The target is RutF, an NADH-FMN oxidoreductase of the flavin reductase (DIM6/NTAB) family, from Hyphomicrobiales. Its binding site spans helices, strands and loops, mixing arginines with aromatic side chains and exposed backbone.

Target sequence: MSFTDREFRDALGQFATGVCVITAEVDGILLGSTVSSFNSVSLAPPLVLFSLARTAQTLPLWLKATHFGVTVLAESQRDLSNRFARGGADKWAGLAPLRGKSGVPLLRGGLVTFECETYATYEGGDHEIILGKVLEFSRSTTTPLLFHGGRYQRLHSDEAIETPPDMDVWLHGW

Starting minibinder, 67 residues: SDEVDGQLMLFGEQGISKDLFREFIKEYGTPELLEQFEKIAEEQGSDLSFQKYFNKNSDIFYEALNQ

In silico complex, binder last:
Amino acid sequence: MSFTDREFRDALGQFATGVCVITAEVDGILLGSTVSSFNSVSLAPPLVLFSLARTAQTLPLWLKATHFGVTVLAESQRDLSNRFARGGADKWAGLAPLRGKSGVPLLRGGLVTFECETYATYEGGDHEIILGKVLEFSRSTTTPLLFHGGRYQRLHSDEAIETPPDMDVWLHGW
Amino acid sequence: SDEVDGQLMLFGEQGISKDLFREFIKEYGTPELLEQFEKIAEEQGSDLSFQKYFNKNSDIFYEALNQ
């Protein structure tokens, strides 16, 4: 049974995500890319991943990066998401990054930042999968920018639905 | 709009075909943007070449579609 690219994209879009900007500096060149592909991988060692299209013009620089930053975007940061999703203009014009302990560029105002050392890369069809070992992170108390159904979204309310006390242990298989 | 911007982000992140992008432009764009797209699509030839063009130049579509 086959499906169209549109059918597959529509199905993938039902899995709600946050939105991140991945950042790096390689050979004096600042990189930044908006992704919805960020996810957890491991606690020991502490690993995360994201993926980039192999058609990205900057892919060779990303593959040289020894470190990268992750900024998890807040609800108010749709314009920053769009800025780092676009090709053409200098994404960094007028924007001074924060610097992590590793020197990696990070963006202001998000929920969470991670500083990562590149751990491994894998080919995943038309994308490259990039794993990072988390060296440092920081958090703030704000609400996330969400992505669902091919659209930016926000949390409807701060009220959580009922959650069993041990659900986080169960979901992670710990 | 959030729908337009989200779809453009997906096209960059996941890739696009020329046919899929044409339908998107017909739905959300203008006749002028469609004409511009068709010239680019002819110049690029393959879906892969168009994807590379989009990745390098997508700001023109963000700007045009958010007028």

All structures and changes in binding described here were computed, not measured. Each design was made from, and compared with, the best so far, called the baseline. Substitutions were always in the binder.

## Design 1: positions 5 and 52

This design had glycine in place of Asp5 and isoleucine in place of Lys52. Asp5, in helix 1, had hydrogen-bonded to target Asn82 and touched Tyr152; Lys52, in helix 4, had met target Thr55. Interaction was predicted to be disfavored, and the baseline stayed. No reliable pose emerged. Losing the aspartate's contacts may have mattered, but neither substitution was tested alone.

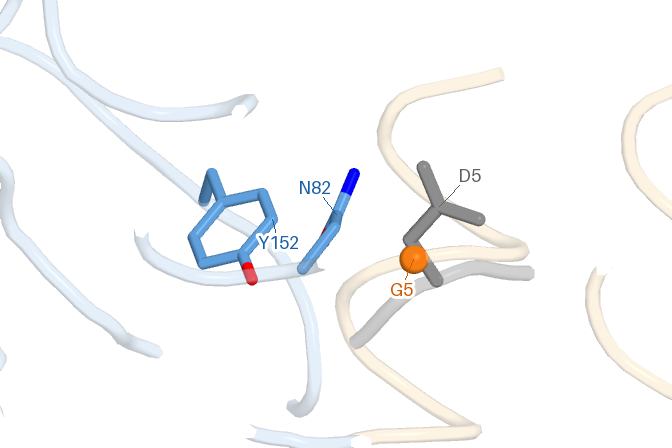
Glycine in place of Asp5 near target Asn82 and Tyr152, with the old side chain gray, the new residue orange and target residues blue. Each close-up shows one of several predicted models, with close polar atoms joined by dashes; some don't hold up in repeat predictions, and the text doesn't count them.

## Design 2: position 9

Glutamine in place of Met9 altered a helix 1 residue lying against target Thr34, Ser36, Ala85 and Phe147. The binder was expected to bind less tightly and was set aside. Its placement was uncertain, but a polar amide probably suited this largely nonpolar patch poorly.

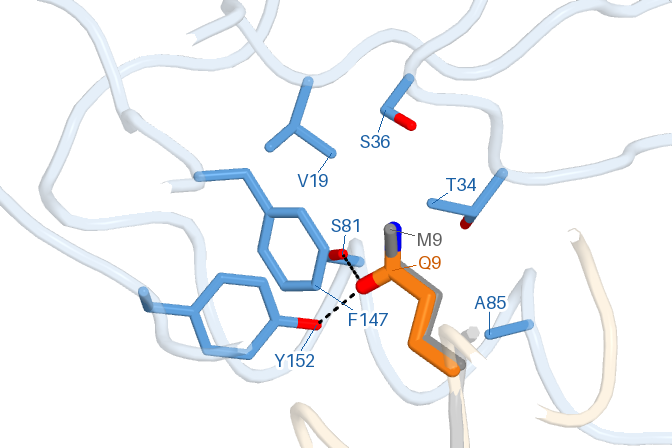
Glutamine in place of Met9, near target Thr34, Ser36, Ala85 and Phe147.

## Design 3: positions 2 and 5

Helix 1 received valine in place of Asp2 and tyrosine in place of Asp5. Both aspartates had touched target Tyr152, the first also forming a salt bridge with Arg78 and the second a hydrogen bond with Asn82. The predicted effect was unfavorable, and neither was kept. No dependable complex was obtained; removing two acids near an arginine plausibly contributed.

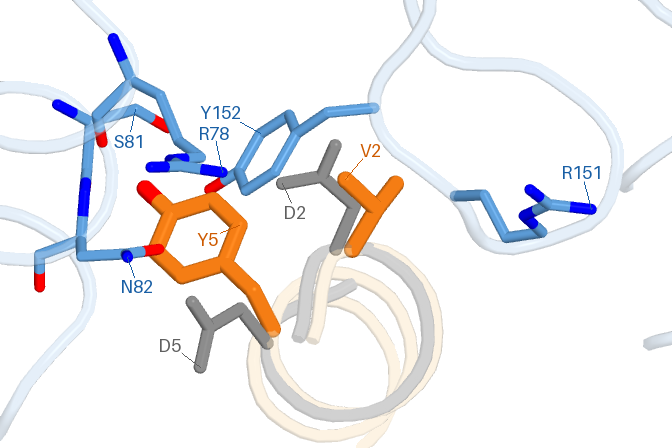
Valine in place of Asp2 and tyrosine in place of Asp5, overlaid on the earlier pose near target Arg78, Asn82 and Tyr152.

## Design 4: position 10

Phenylalanine went in place of Leu10, a helix 1 residue touching target Phe147. Modelled association was favored, making this the baseline. The ring retained Phe147 and also reached target Arg9, Leu12 and Gly13, so broader packing probably explained the gain.

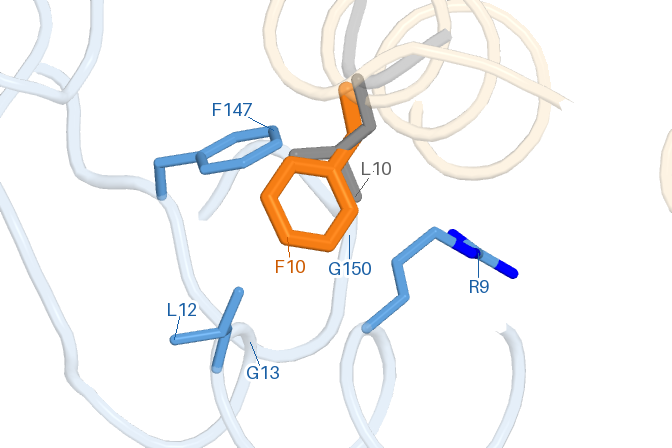
Phenylalanine in place of Leu10, near target Arg9, Leu12, Gly13 and Phe147.

## Design 5: positions 3 and 20

Tyrosine in place of Glu3 accompanied glutamate in place of Leu20. Glu3 had formed a salt bridge with target Arg151, while Leu20, in helix 2, had rested on target Arg6. The pair was a predicted improvement, and both were carried forward. Tyr3 lay against Arg151, and Glu20 kept the Arg6 contact while pairing with target Arg9. That salt bridge may have helped offset the lost one and binder Met9's lost contact with target Thr34, though the substitutions' shares were unknown.

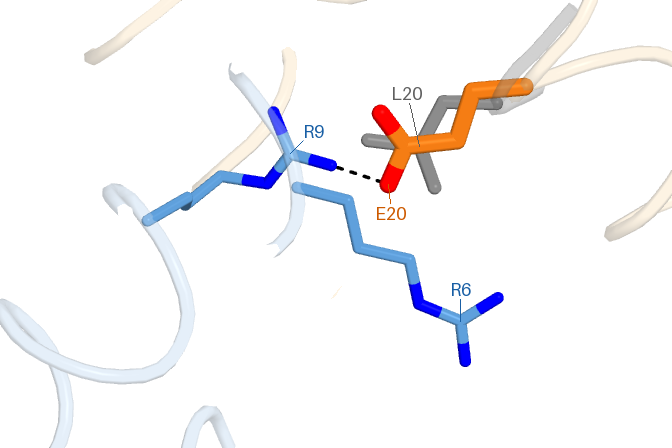
Glutamate in place of Leu20, near target Arg6 and Arg9.

## Design 6: position 6

Arginine was put in place of Gly6, where helix 1 grazed target Phe147, Gly150, Arg151 and Tyr152. Interaction was predicted to be strongly disfavored, so glycine stayed. The binder could not be placed confidently. There was probably no room for a long side chain, particularly a positive one beside Arg151.

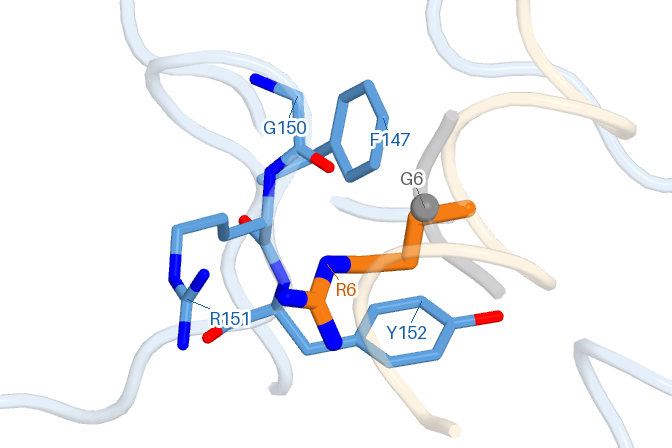
Arginine in place of Gly6, near target Phe147, Gly150, Arg151 and Tyr152.

## Design 7: positions 2 and 55

This design carried leucine in place of Asp2, the partner of target Arg78, and tyrosine in place of Asn55, which hydrogen-bonded from helix 4 to target Thr55. It was expected to bind far less tightly and was dropped. Leu2 still touched target Arg78 and Tyr152, Tyr55 met target Ala56, and binder Gln51 lost Thr55. Packing apparently could not replace the salt bridge and hydrogen bond, although either substitution might have dominated.

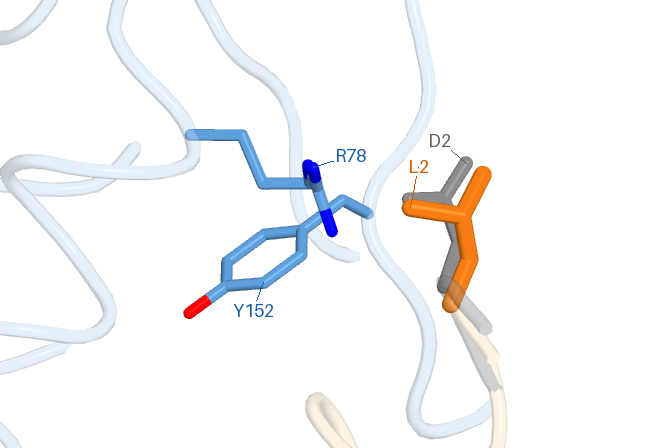
Leucine in place of Asp2, near target Arg78 and Tyr152.

## Design 8: position 59

Asparagine in place of Asp59 neutralized a helix 4 residue with a salt bridge to target Arg86 and a backbone hydrogen bond to Gly87. The computed effect was about neutral, and aspartate stayed. Asn59 kept the backbone bond and hydrogen-bonded to Arg86, suggesting that the charge itself was dispensable.

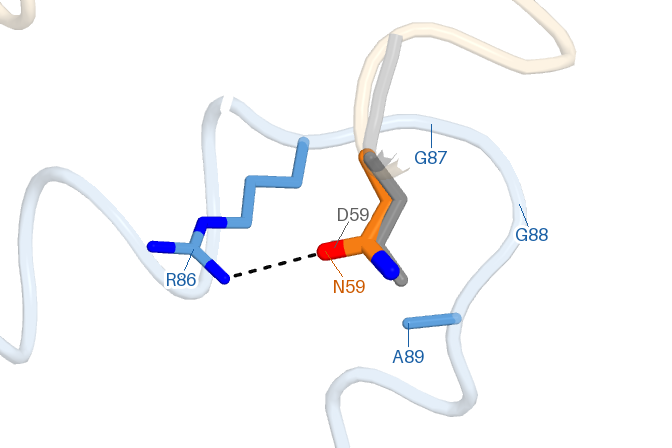
Asparagine in place of Asp59, near target Arg86, Gly87 and Ala89.

## Design 9: position 62

Helix 4 received tryptophan in place of Tyr62, which had leaned on target Arg86. Predicted association was favored over the baseline, and tryptophan was adopted. It touched target Asn82, Ala85 and Arg86, while binder Met9 regained target Thr34. The larger ring probably covered this surface more fully.

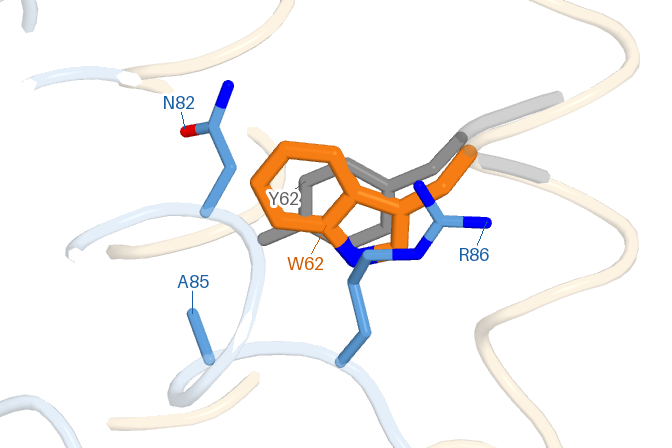
Tryptophan in place of Tyr62, near target Asn82, Ala85 and Arg86.

## Design 10: position 13

Glycine went in place of Glu13 in helix 1. The glutamate had touched target Val35 and hydrogen-bonded to the Ser36 side chain and the backbone of Ser36 and Ser37, while its own backbone bonded to target His127. This was a large predicted setback and was not kept. No trustworthy pose resulted. Glycine presumably forfeited the side-chain bonds and may have loosened the helix.

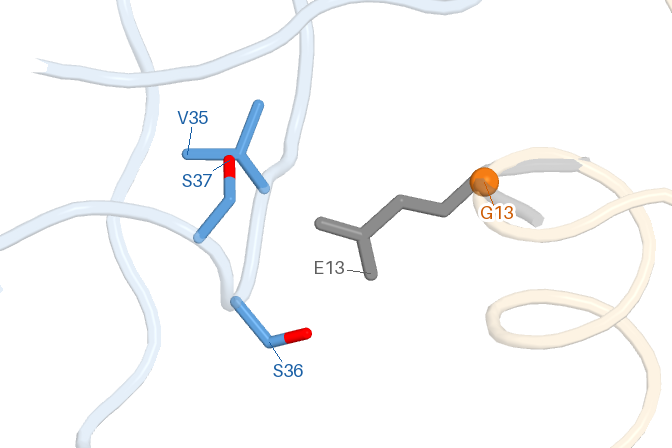
Glycine in place of Glu13, near target Val35, Ser36 and Ser37.

## Design 11: positions 10 and 62

Tyrosine was put in place of both Phe10, which touched target Arg9, Leu12, Gly13 and Phe147, and Trp62, which covered target Asn82, Ala85 and Arg86. Modelled interaction was disfavored, leaving the baseline unchanged. Tyr10 lost Leu12 but reached target Gly150 and hydrogen-bonded to the Gly13 backbone; Tyr62 lost Ala85. Reversing design 9 could have explained the decline, so the effect of Tyr10 remained unclear.

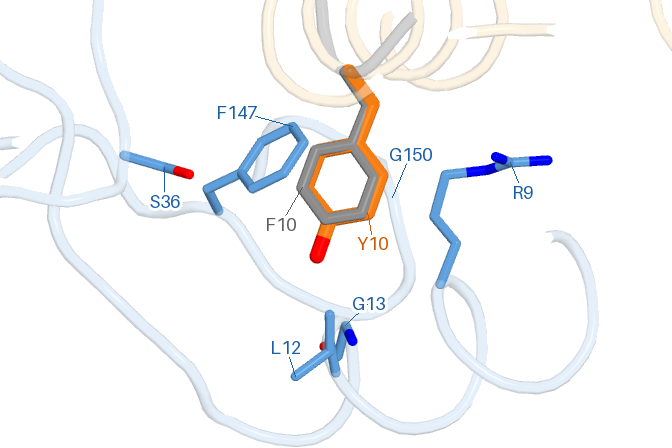
Tyrosine in place of Phe10, near target Arg9, Gly13, Phe147 and Gly150.

## Design 12: positions 49 and 60

Aspartate in place of Ser49 and phenylalanine in place of Ile60 changed helix 4 residues with no persistent target contact. The binder was expected to bind less tightly, and both were discarded. Neither new residue engaged the target steadily, so contacts did not explain the result.

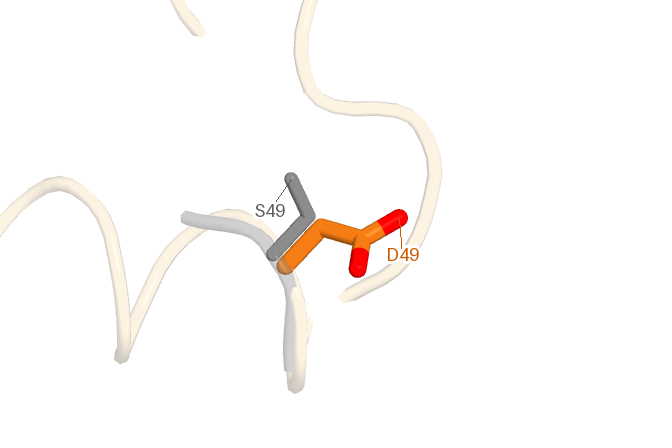
Aspartate in place of Ser49, with no target residue close enough to show.

## Design 13: positions 9 and 13

Tyrosine in place of Met9 came with arginine in place of Glu13. Met9 had touched target Thr34, Ala85 and Phe147, and Glu13 had bonded to target Ser36 and Ser37. The predicted effect was highly unfavorable, and the baseline stood. No convincing pose formed. Arginine's inability to accept glutamate's hydrogen bonds was a plausible cause, though tyrosine may have contributed.

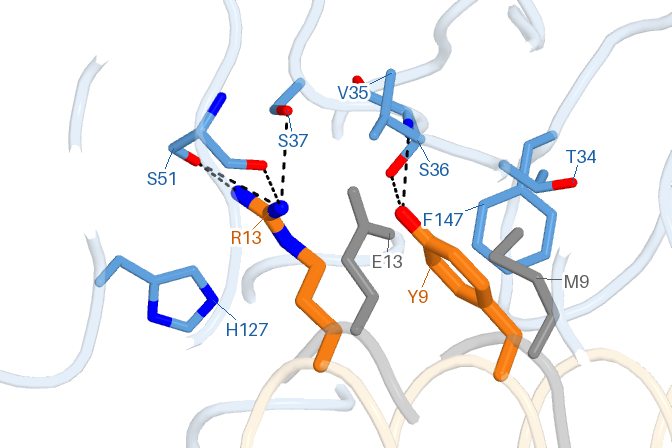
Arginine in place of Glu13 and tyrosine in place of Met9, near target Thr34, Ser36, Ser37 and Phe147.

## Design 14: position 9

Phenylalanine was tried in place of Met9, against the same target patch. Predicted association was roughly on par with the baseline, which retained methionine. The ring kept those contacts and added target Val35 and Ser36, suggesting that either nonpolar side chain filled the space adequately.

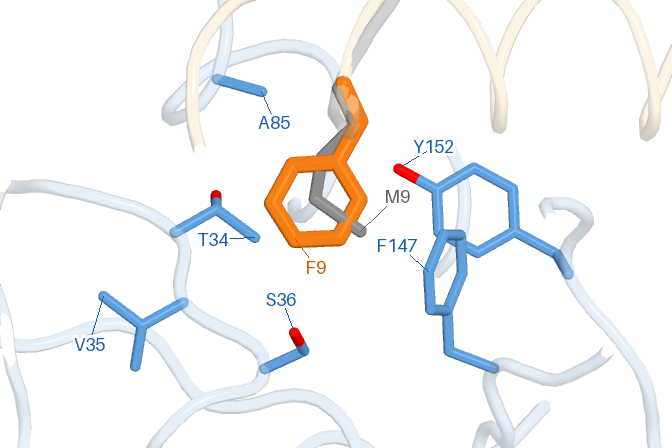
Phenylalanine in place of Met9, near target Thr34, Val35, Ser36, Ala85 and Phe147.

## Design 15: positions 10 and 14

This design had lysine in place of Phe10, whose contacts included target Arg9 and Phe147, and glutamate in place of Gln14, a helix 1 residue brushing target Arg9, Leu12, Asp126 and His127. The pair was a computed setback and was dropped. Lys10 kept only Phe147 and added a hydrogen bond to target Ser36, while Glu14 paired with Arg9. Binder Gln7 lost its backbone bond to target Gly150. Reduced packing and a positive charge near Arg9 may have outweighed the new bonds.

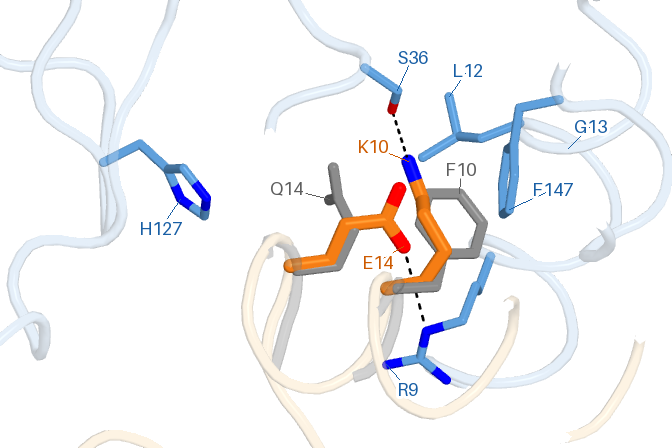
Lysine in place of Phe10 and glutamate in place of Gln14, near target Arg9, Ser36 and Phe147.

## Design 16: positions 10 and 16

Glutamate in place of Phe10 joined valine in place of Ile16. The ring had touched target Arg9, Leu12, Gly13 and Phe147; Ile16, in a loop, had only skimmed Arg9. Interaction was predicted to be favored, and both entered the baseline. Glu10 lay against Arg9 and Phe147, and Val16 remained peripheral. Binder Gln14 gained a hydrogen bond to Arg9, and target Arg6 gained one from Gln7 and a salt bridge from Glu20, although bonds to the backbone of target Gly150 and Ala89 were lost. A better polar network around the arginines may have helped, but neither substitution was isolated.

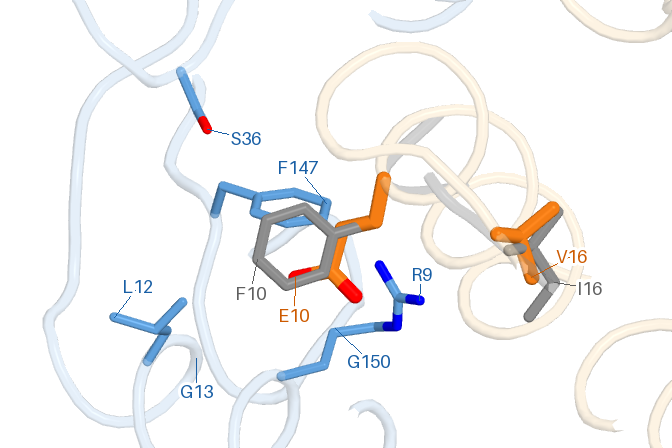
Glutamate in place of Phe10 and valine in place of Ile16, with target Arg9, Leu12 and Phe147.

## Design 17: positions 10 and 14

Valine went in place of Glu10, which touched target Arg9 and Phe147, and alanine in place of Gln14, which hydrogen-bonded to Arg9. Weaker binding was expected, so neither was kept. Val10 reached only Phe147, and Ala14 touched Arg9 without bonding. Binder Gln7 and Phe11 also lost contact with target Arg6 and Arg9, respectively, suggesting that the network around the arginines had frayed.

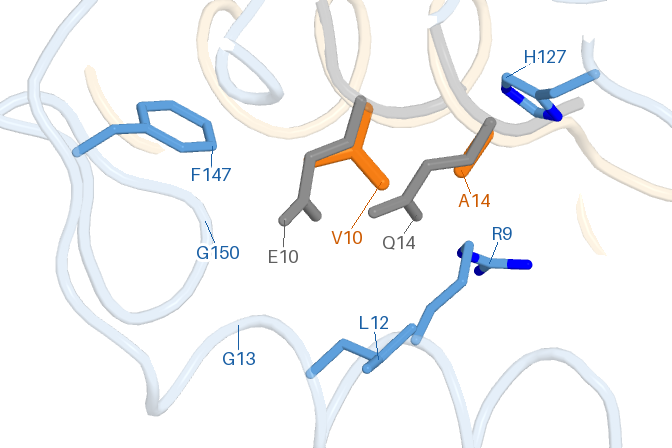
Valine in place of Glu10 and alanine in place of Gln14, near target Arg9 and Phe147.

## What the predictions favored

Design 16 was the best overall, with far better predicted binding than the start and a confidently modelled interface. It carried tyrosine in place of Glu3, glutamate in place of both Leu10 and Leu20, valine in place of Ile16 and tryptophan in place of Tyr62.

Its sequence: SDYVDGQLMEFGEQGVSKDEFREFIKEYGTPELLEQFEKIAEEQGSDLSFQKYFNKNSDIFWEALNQ

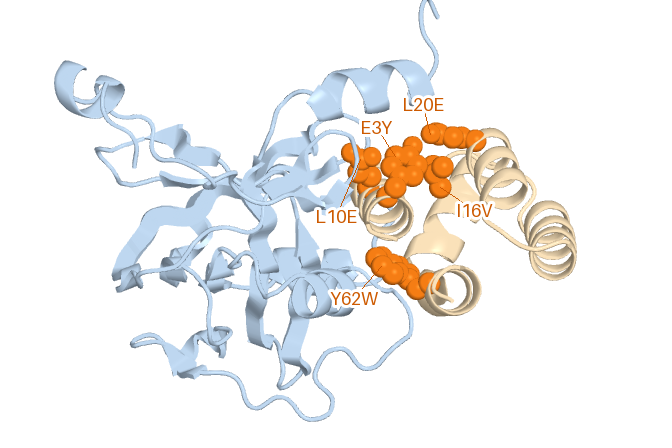
The final complex, with the target pale blue, the binder pale orange and side chains that differ from the start as orange spheres.

Helix 1 carried much of the interface. The predictions favored glycine at binder position 6, methionine or phenylalanine at 9 against target Phe147, and glutamate at 13 to bond with target Ser36 and Ser37. On helix 4, they favored tryptophan at 62 and accepted aspartate or asparagine at 59, both beside target Arg86.

Paired substitutions gave less direct support to aspartates at binder positions 2 and 5, facing target Arg78 and Asn82, and to glutamate at 20 and glutamine at 14, around target Arg6 and Arg9. Position 10 seemed to need a side chain reaching both Arg9 and Phe147: phenylalanine outranked leucine, and glutamate ranked higher still in the company of Val16.

The predictions argued against a bulky positive residue at 6, a polar amide at 9, losing the glutamate at 13 and, more tentatively, replacing the acids that faced the target's arginines with nonpolar side chains.